Designing a minibinder against a Chloroflexota mycoredoxin

Our target is a mycoredoxin from Chloroflexota, and the sequence we use may be just one domain of the protein. The site takes in the face of a helix, a neighbouring strand and the loops around them.

Here is the target: MKNNITIYGAYWCPDCRRSKRFLSEYQIAYNWIDIEQDDEARAYVEKLNHGKRIIPTITFGDGSFLVEPSNAELAKKLNLATQDAHSFHDVTIIGAGRPG

And here is our starting binder, 78 residues long: LAVLRIGNYTITFNAVVNKGIKGVNVFLFRDGRYVMDEEFKYRSRAEVNAKVDRAFAFFSERDRQRIKRIIFELFRQQ

Computed backbone of the complex, before any changes:
Amino acid sequence: MKNNITIYGAYWCPDCRRSKRFLSEYQIAYNWIDIEQDDEARAYVEKLNHGKRIIPTITFGDGSFLVEPSNAELAKKLNLATQDAHSFHDVTIIGAGRPG
Amino acid sequence: LAVLRIGNYTITFNAVVNKGIKGVNVFLFRDGRYVMDEEFKYRSRAEVNAKVDRAFAFFSERDRQRIKRIIFELFRQQ
């Protein structure tokens, strides 16, 4: 419920970079999808936004999404989704955390 | 997500999940404050290595190698 965050956006988009920076700063895992390179992702964003290509559009594991959220709106959303983040994010993963 | 700490720097690594070319978004923070970010797309090992060396030139070669290892591991996991 609190994971599976995906940011749909574009490299040139300052608001998209701001949301990536915010999530990265708080060490919250997210997936990034560049809609400039992905016609299906672009169509999905347009579907969520009533035909308009509005970025960033951020989807969450509970099926909800936010459109062009401020950092404050993201923080509010994540407080509901990241209540156990301390137990998860207290451990720093060095070297990707996966055996190769 | 991977996180690497070097002194007072924190570097975060998140996957690009588009179909096609593999990628990693990398953010650098110093004392918790944003410094810079880069997107690394895998086109060749040489191109990735060169971009890491340019973007993180003020880090030692040892620390740049640590950054490279994480990026390539994330490419391998995709």
């Amino acid at each position: 419920m609190k994971n599976n965050i995906t940011i749909y956006g574009a490299y040139w988009c300052p608001d998209c970079r701001r949301s990536k920076r915010f999530l990265s700063e708080y060490q919250i895992a997210y997936n990034w999808i560049d809609i400039e390179q992905d016609d299906e992702a672009r169509a999905y964003v347009e579907k969520l936004n009533h035909g308009k290509r509005i970025i960033p559009t951020i989807t969450f594991g509970d099926g909800s999404f936010l459109v062009e959220p401020s950092n404050a709106e993201l923080a509010k959303k994540l407080n509901l989704a990241t209540q156990d983040a301390h137990s998860f994010h207290d451990v720093t993963i060095i070297g990707a955390g996966r055996p190769g | 997500l991977a996180v690497l700490r070097i002194g007072n720097y924190t570097i975060t690594f998140n996957a690009v999940v588009n179909k096609g070319i593999k990628g990693v978004n990398v953010f650098l923070f110093r004392d918790g404050r944003y410094v810079m970010d880069e997107e690394f797309k895998y086109r060749s090992r040489a191109e990735v290595n060169a971009k890491v060396d340019r973007a993180f030139a003020f880090f030692s070669e040892r620390d740049r190698q640590r950054i490279k290892r994480i990026i390539f591991e994330l490419f391998r996991q995709q």

Every structure and binding effect you will meet is a computer prediction, and none has been measured.

At the start, the binder's second strand runs along target residues Y30 to D34. Binder F27, F29 and Y34 cover the target helix around K20, R21, S24 and E25, while binder L1 and V3 lie against the loop at target Q27. At each step, a script makes mutations in the running best, and we compare the variant with it.

We begin with V16F and V17E, and this variant is predicted to be a far stronger binder. Both sit on the binder's second strand. Position 16 still rests against target W32, now with an aromatic ring that plausibly covers more of the indole than valine can. Position 17 gives up its contacts with target N31 and I33 and its backbone hydrogen bond to W32. The binder resettles, losing a few other contacts, including a backbone bond from its A15, and its K19 reaches target D38. The ring is an appealing explanation, but we cannot divide the credit. We carry both mutations forward.

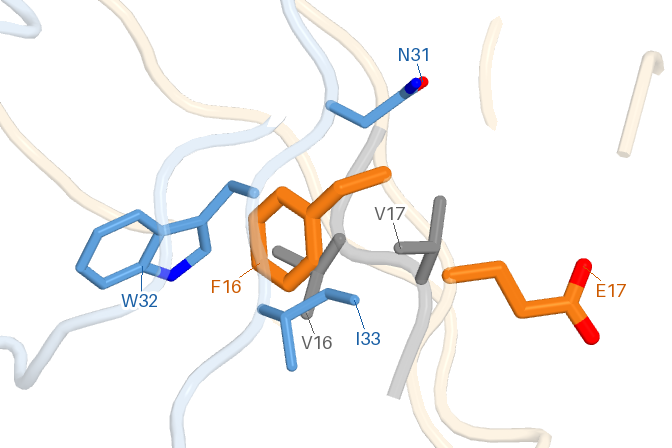
V16F and V17E beside target N31, W32 and I33, with old side chains in gray, new ones in orange and target residues in blue. Throughout, dashed lines are the polar contacts of just the one model drawn; the discussion ignores those that don't recur across predictions.

Next, F27T with Q77W leaves the binder weaker in the prediction. On the third strand, F27 spans target K20, R21 and S24. Threonine gains a hydrogen bond to S24 but reaches neither of the others, and the binder moves. Position 77, on the binder's second helix, makes no lasting contact before or after. Probably one hydrogen bond is poor payment for a ring lying across the long stems of lysine and arginine. We keep the running best.

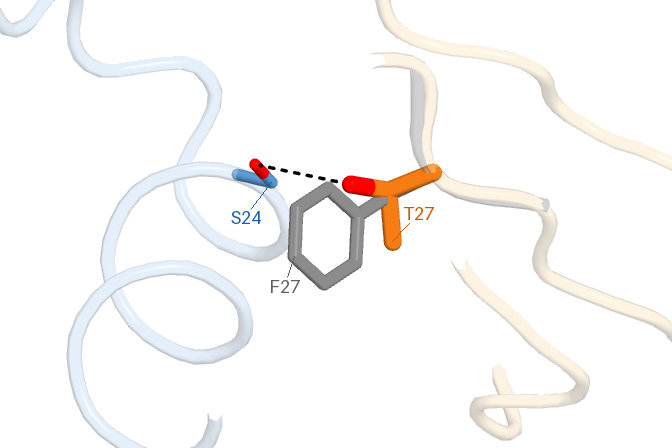
F27T near target S24, with the old binder overlaid on the new pose.

Now take A2L, V3F and F16L. As far as predicted binding goes, they are highly detrimental. The variant cannot be placed on the target with confidence, so we have only the old contacts to reason from. Binder A2 has no regular partner, V3 meets target Q27, and F16 meets W32. Crowding at position 3 or losing the ring at 16 could each be responsible. We drop all three.

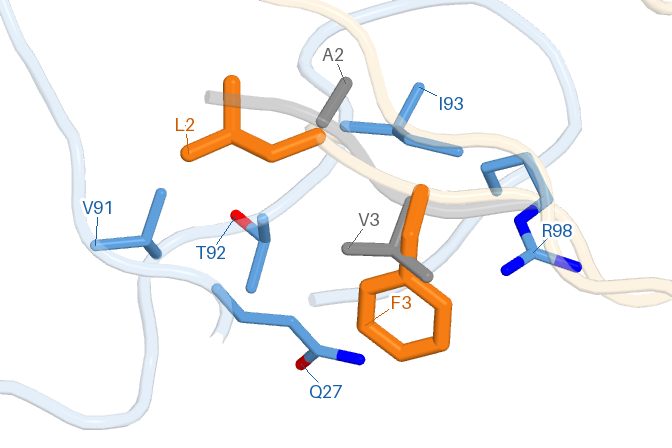
A2L and V3F, with the variant placed on the earlier design's pose, near target Q27, V91, T92, I93 and R98.

R33E and Y34F, against the running best, come out stronger in the model. On the fourth strand, position 33 stays clear of the target, and position 34 lies against target R21 with either ring. The contacts do not explain the gain. Perhaps shedding the hydroxyl helps, or perhaps the charge reversal suits a helix rich in arginine and lysine. This becomes the running best.

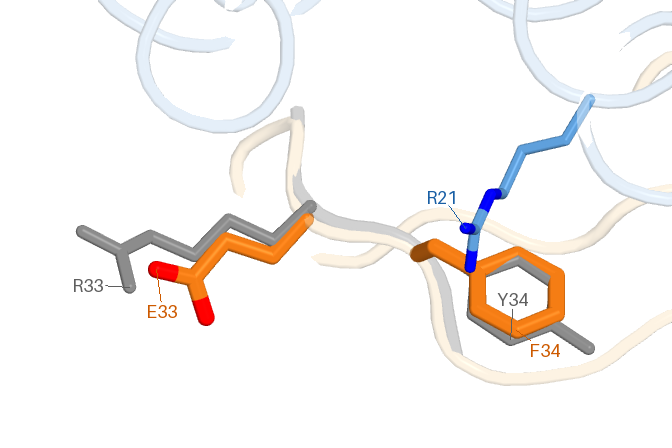
R33E and Y34F near target R21, with the old binder superimposed on the new pose.

With N18Q and A50R, the variant is expected to be about equally effective. Binder N18 hydrogen-bonds to the backbone of target W32 and D34. The longer glutamine keeps the D34 bond and the contact with I33, and trades the W32 bond for one to D38. That looks like an even exchange, and position 50, on the binder's first helix, stays off the target. We adopt neither mutation.

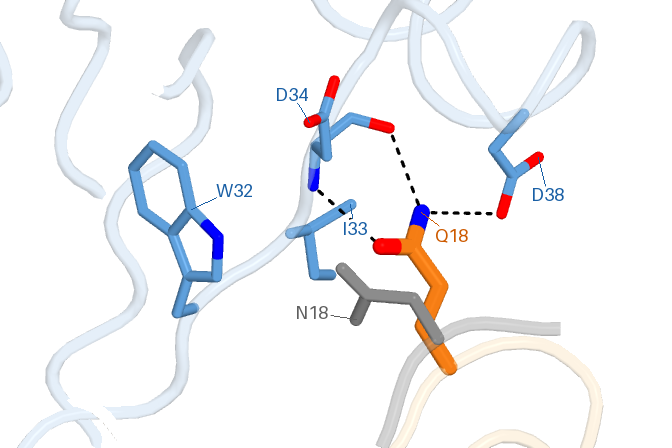
N18Q alongside target W32, I33, D34 and D38.

L1Q with E39K leaves us a much weaker binder by prediction, with no reliable docked structure. In the running best, L1 nestles against target Q27, I28 and A29, and E39, on the fourth strand, touches Y11. A polar glutamine may suit that largely nonpolar loop patch badly, and a lysine at 39 adds positive charge near the target's basic helix. Either could do the damage, and both are discarded.

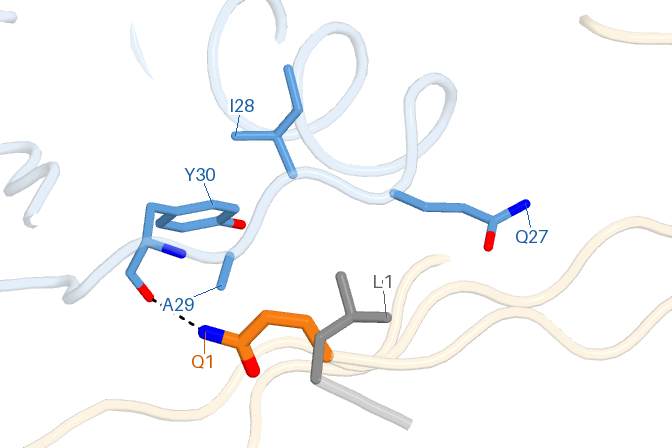
L1Q next to target Q27, I28, A29 and Y30.

For modelled binding, the combination of L1V, F29L and F34W is strongly detrimental. Valine at binder position 1 no longer reaches target I28. Leucine at 29, on the third strand, keeps E25 but loses S24, while tryptophan at 34 still meets R21. The binder shifts, its F27 comes away from S24, and its N18 loses the bond to W32. All three side chains remain hydrophobic, which suggests that size and shape matter here too. The running best stands.

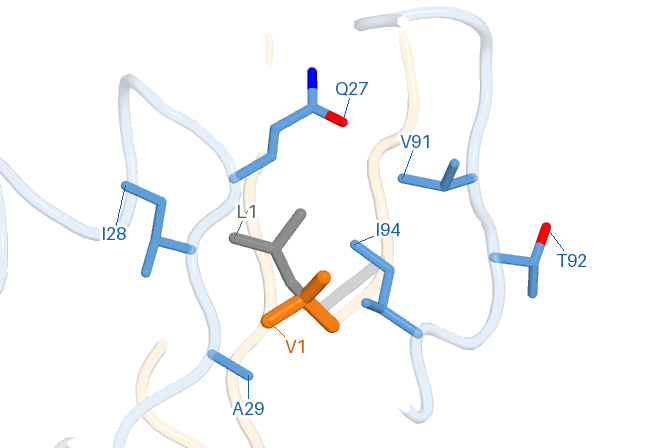
L1V with target Q27, I28, A29, V91, T92 and I94, the old binder overlaid on the new pose.

Then come N18Q, N25D and E39Q, predicted to be stronger than the running best. On the third strand, N25 only grazes target K20, Y30 and W32. Aspartate is nearly the same shape, but its charge gives a salt bridge with K20, and it also hydrogen-bonds to Y30. Binder Q18 again reaches target D38, and Q39 keeps the contact with Y11. Since N18Q brought no gain in its earlier pairing, D25 is the likeliest cause, although it is not tested alone. We keep all three.

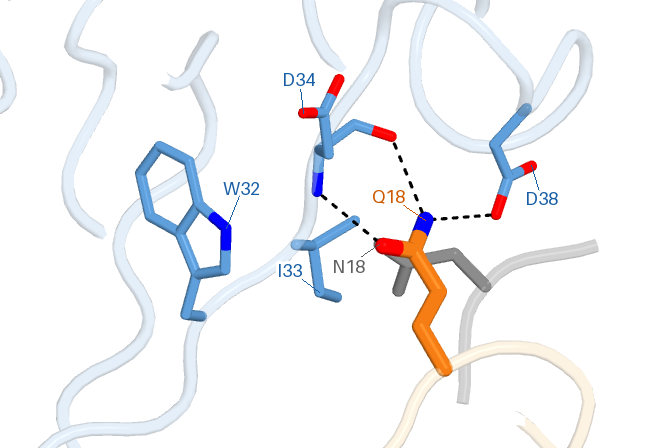
N18Q with target W32, I33, D34 and D38.

The variant carrying A2P, G7N and R66M is computed to bind about as well. Binder A2 merely brushes target I94, and proline loses even that. Position 7, in a loop, and position 66, on the second helix, hold no contact either way. Elsewhere, binder T12 gains a hydrogen bond to target S24 as F29 loses touch with it. These peripheral changes are not retained.

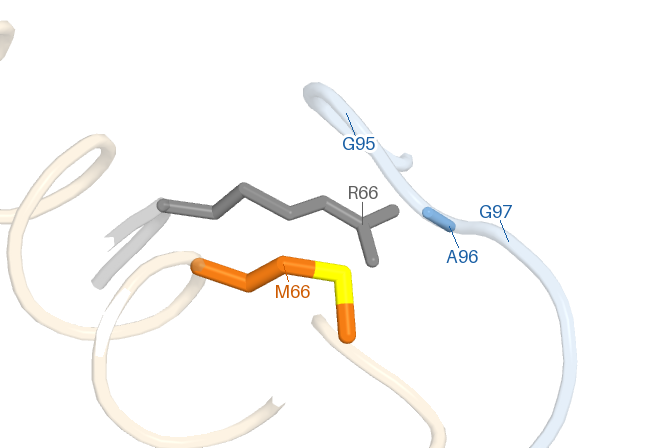
R66M shown with target G95, A96 and G97.

K19Y with D37N leaves the binder far weaker, according to the prediction. Binder K19, in a loop, forms a salt bridge with target D38, and binder D37, on the fourth strand, forms one with target R17. Tyrosine touches Q37 and hydrogen-bonds to D38, but has no charge, and asparagine hardly reaches R17. The binder also changes position. Losing two charge pairs at once probably explains the fall, though we cannot say which matters more. We set the variant aside.

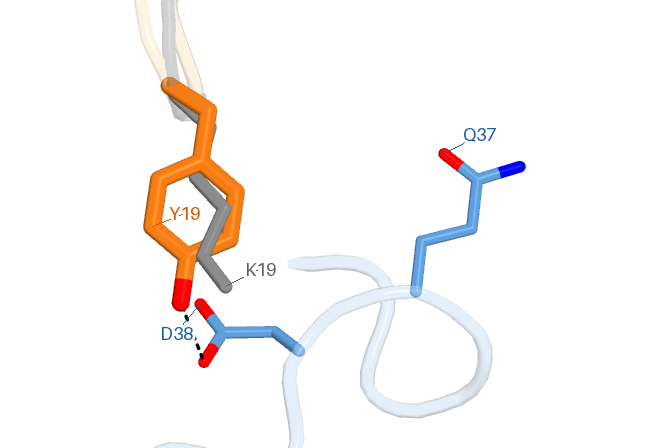
K19Y facing target Q37 and D38.

In terms of expected binding, A2L with F16Q is detrimental. Leucine at position 2 loses only the faint touch on target I94. Glutamine at 16 still lies against target W32, but offers a polar amide in place of a flat ring. As position 2 accepted proline, I suspect the loss of F16, and we stay with the running best.

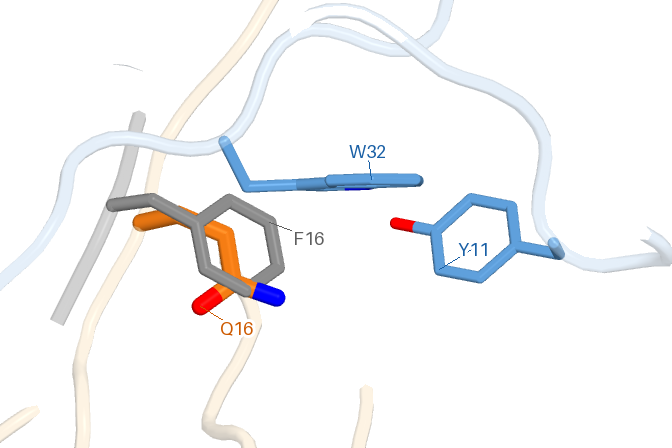
F16Q beside target Y11 and W32.

Q18N, D25N and F34Y restore three starting residues, and against the running best the forecast is weaker. Binder N18 trades target D38 back for the W32 backbone. N25 loses the salt bridge to K20 and the hydrogen bond to Y30, while Y34 still meets R21. The binder shifts, and its L1 slips off target I28. This fits a useful role for D25 without isolating it, and we reject the reversions.

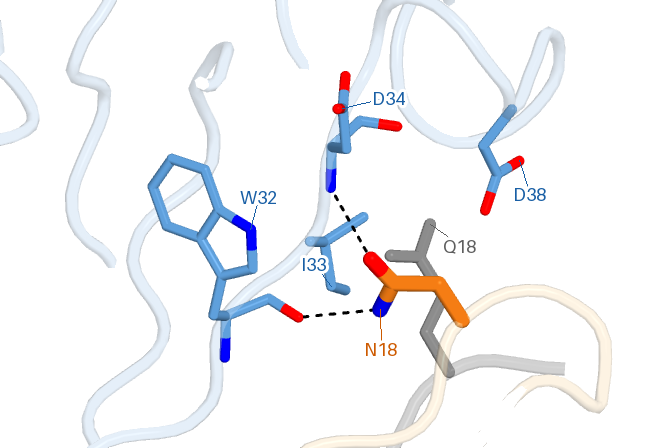
Q18N among target W32, I33, D34 and D38.

With F16I, Q18N and F34P, the variant is predicted to be a weaker binder. Binder I16 still touches target W32, P34 still touches R21, and N18 again exchanges D38 for W32 as the binder readjusts. The partners barely change, but two broad rings are gone, and proline is generally awkward in a strand. Either may contribute. None of these mutations goes forward.

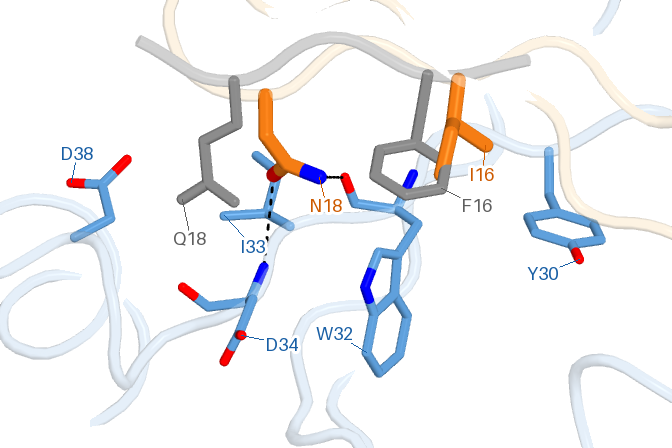
F16I and Q18N with target Y30, W32, I33, D34 and D38.

D31Y with S60V leaves an about equally good binder in the model. Both are in binder loops that have no persistent hold on the target. The tyrosine just skims target H89, and although the binder moves, the added hydrophobic surface seems to find little to cover. The running best is unchanged.

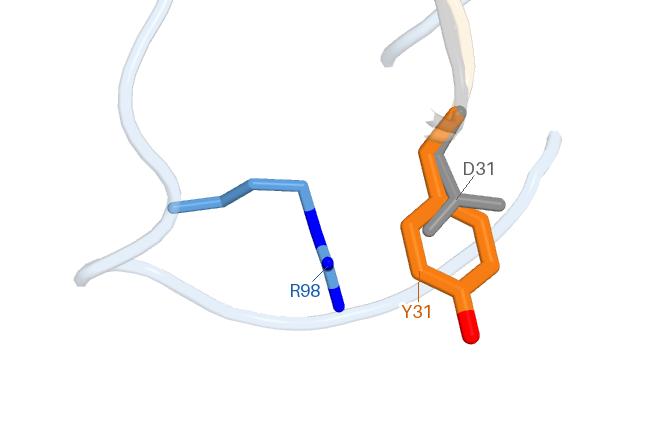
D31Y and target R98, with the old binder superimposed on the new pose.

As far as computed binding goes, L4E with K19R is roughly neutral. Position 4, on the first strand, makes no regular target contact with either residue. Arginine at 19 preserves the salt bridge to target D38 despite a shift of the binder, suggesting that either positive side chain will serve. We keep the existing residues.

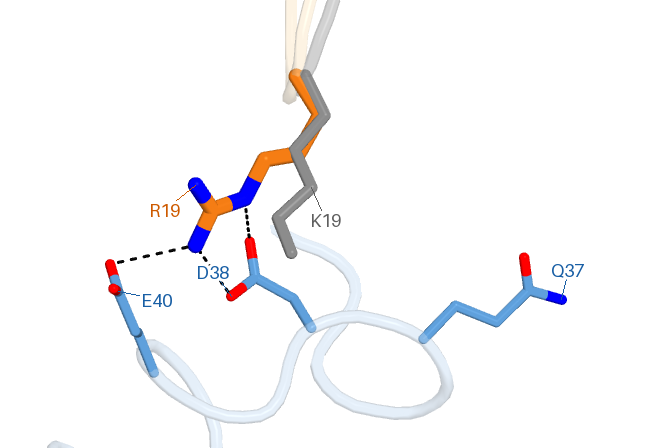
K19R near target Q37, D38 and E40.

R5K and D63E, set against the running best, are predicted to be about equivalent. Both preserve charge, one on the first strand and one on the second helix. Binder R5 touched target T92 in the starting design, but by now neither position engages the target consistently. We leave these behind too.

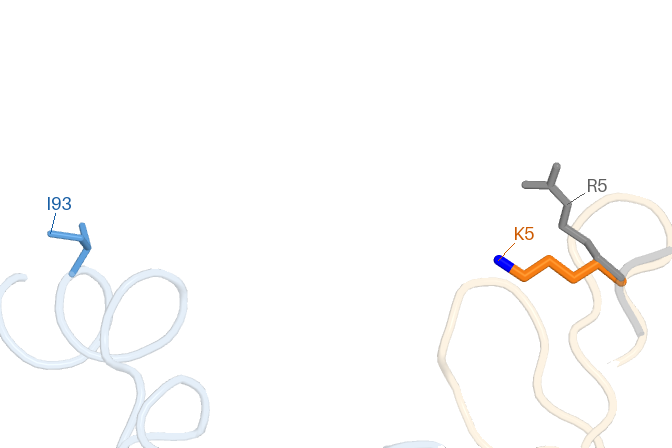
R5K shown with target I93.

So the best design overall is the one from the eighth step, carrying V16F, V17E, N18Q, N25D, R33E, Y34F and E39Q. Its interface is modelled with confidence, and it is predicted to bind far more strongly than the start.

Here is its sequence: LAVLRIGNYTITFNAFEQKGIKGVDVFLFRDGEFVMDEQFKYRSRAEVNAKVDRAFAFFSERDRQRIKRIIFELFRQQ

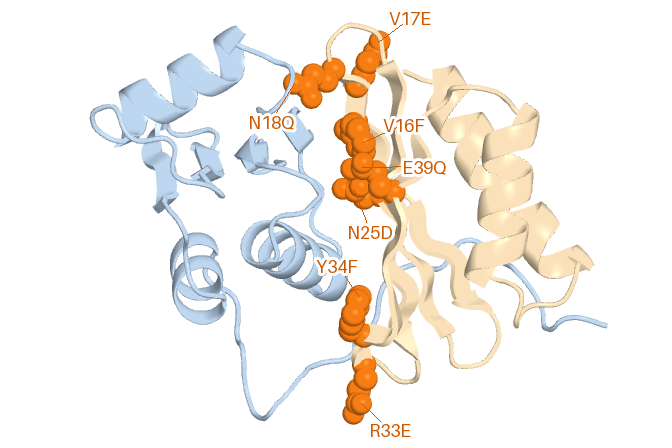
The whole final complex, with the target in pale blue, the binder in pale orange and side chains that differ from the start as orange spheres.

What does this target want? Remembering that our mutations always came in groups, the predictions favor phenylalanine at binder position 16 against target W32, and at 27, 29 and 34 across the helix from K20 to E25. They favor leucine at position 1 against the Q27 to A29 loop, with valine at 3 beside it. They also favor three charge pairs: binder D25 with target K20, binder D37 with target R17, and lysine or arginine at binder 19 with target D38. Along the target strand, binder N14 and Q18 supply hydrogen bonds to the backbone, though asparagine at 18 seems about as good, and binder Q39 rests by target Y11.

The things to avoid, on these predictions, are swapping those rings for smaller or polar side chains, shortening L1 or making it polar, and neutralizing the salt bridges. Be wary as well of extra bulk at 3 or 34 and of lysine at 39, since each appears in a variant with a large predicted loss.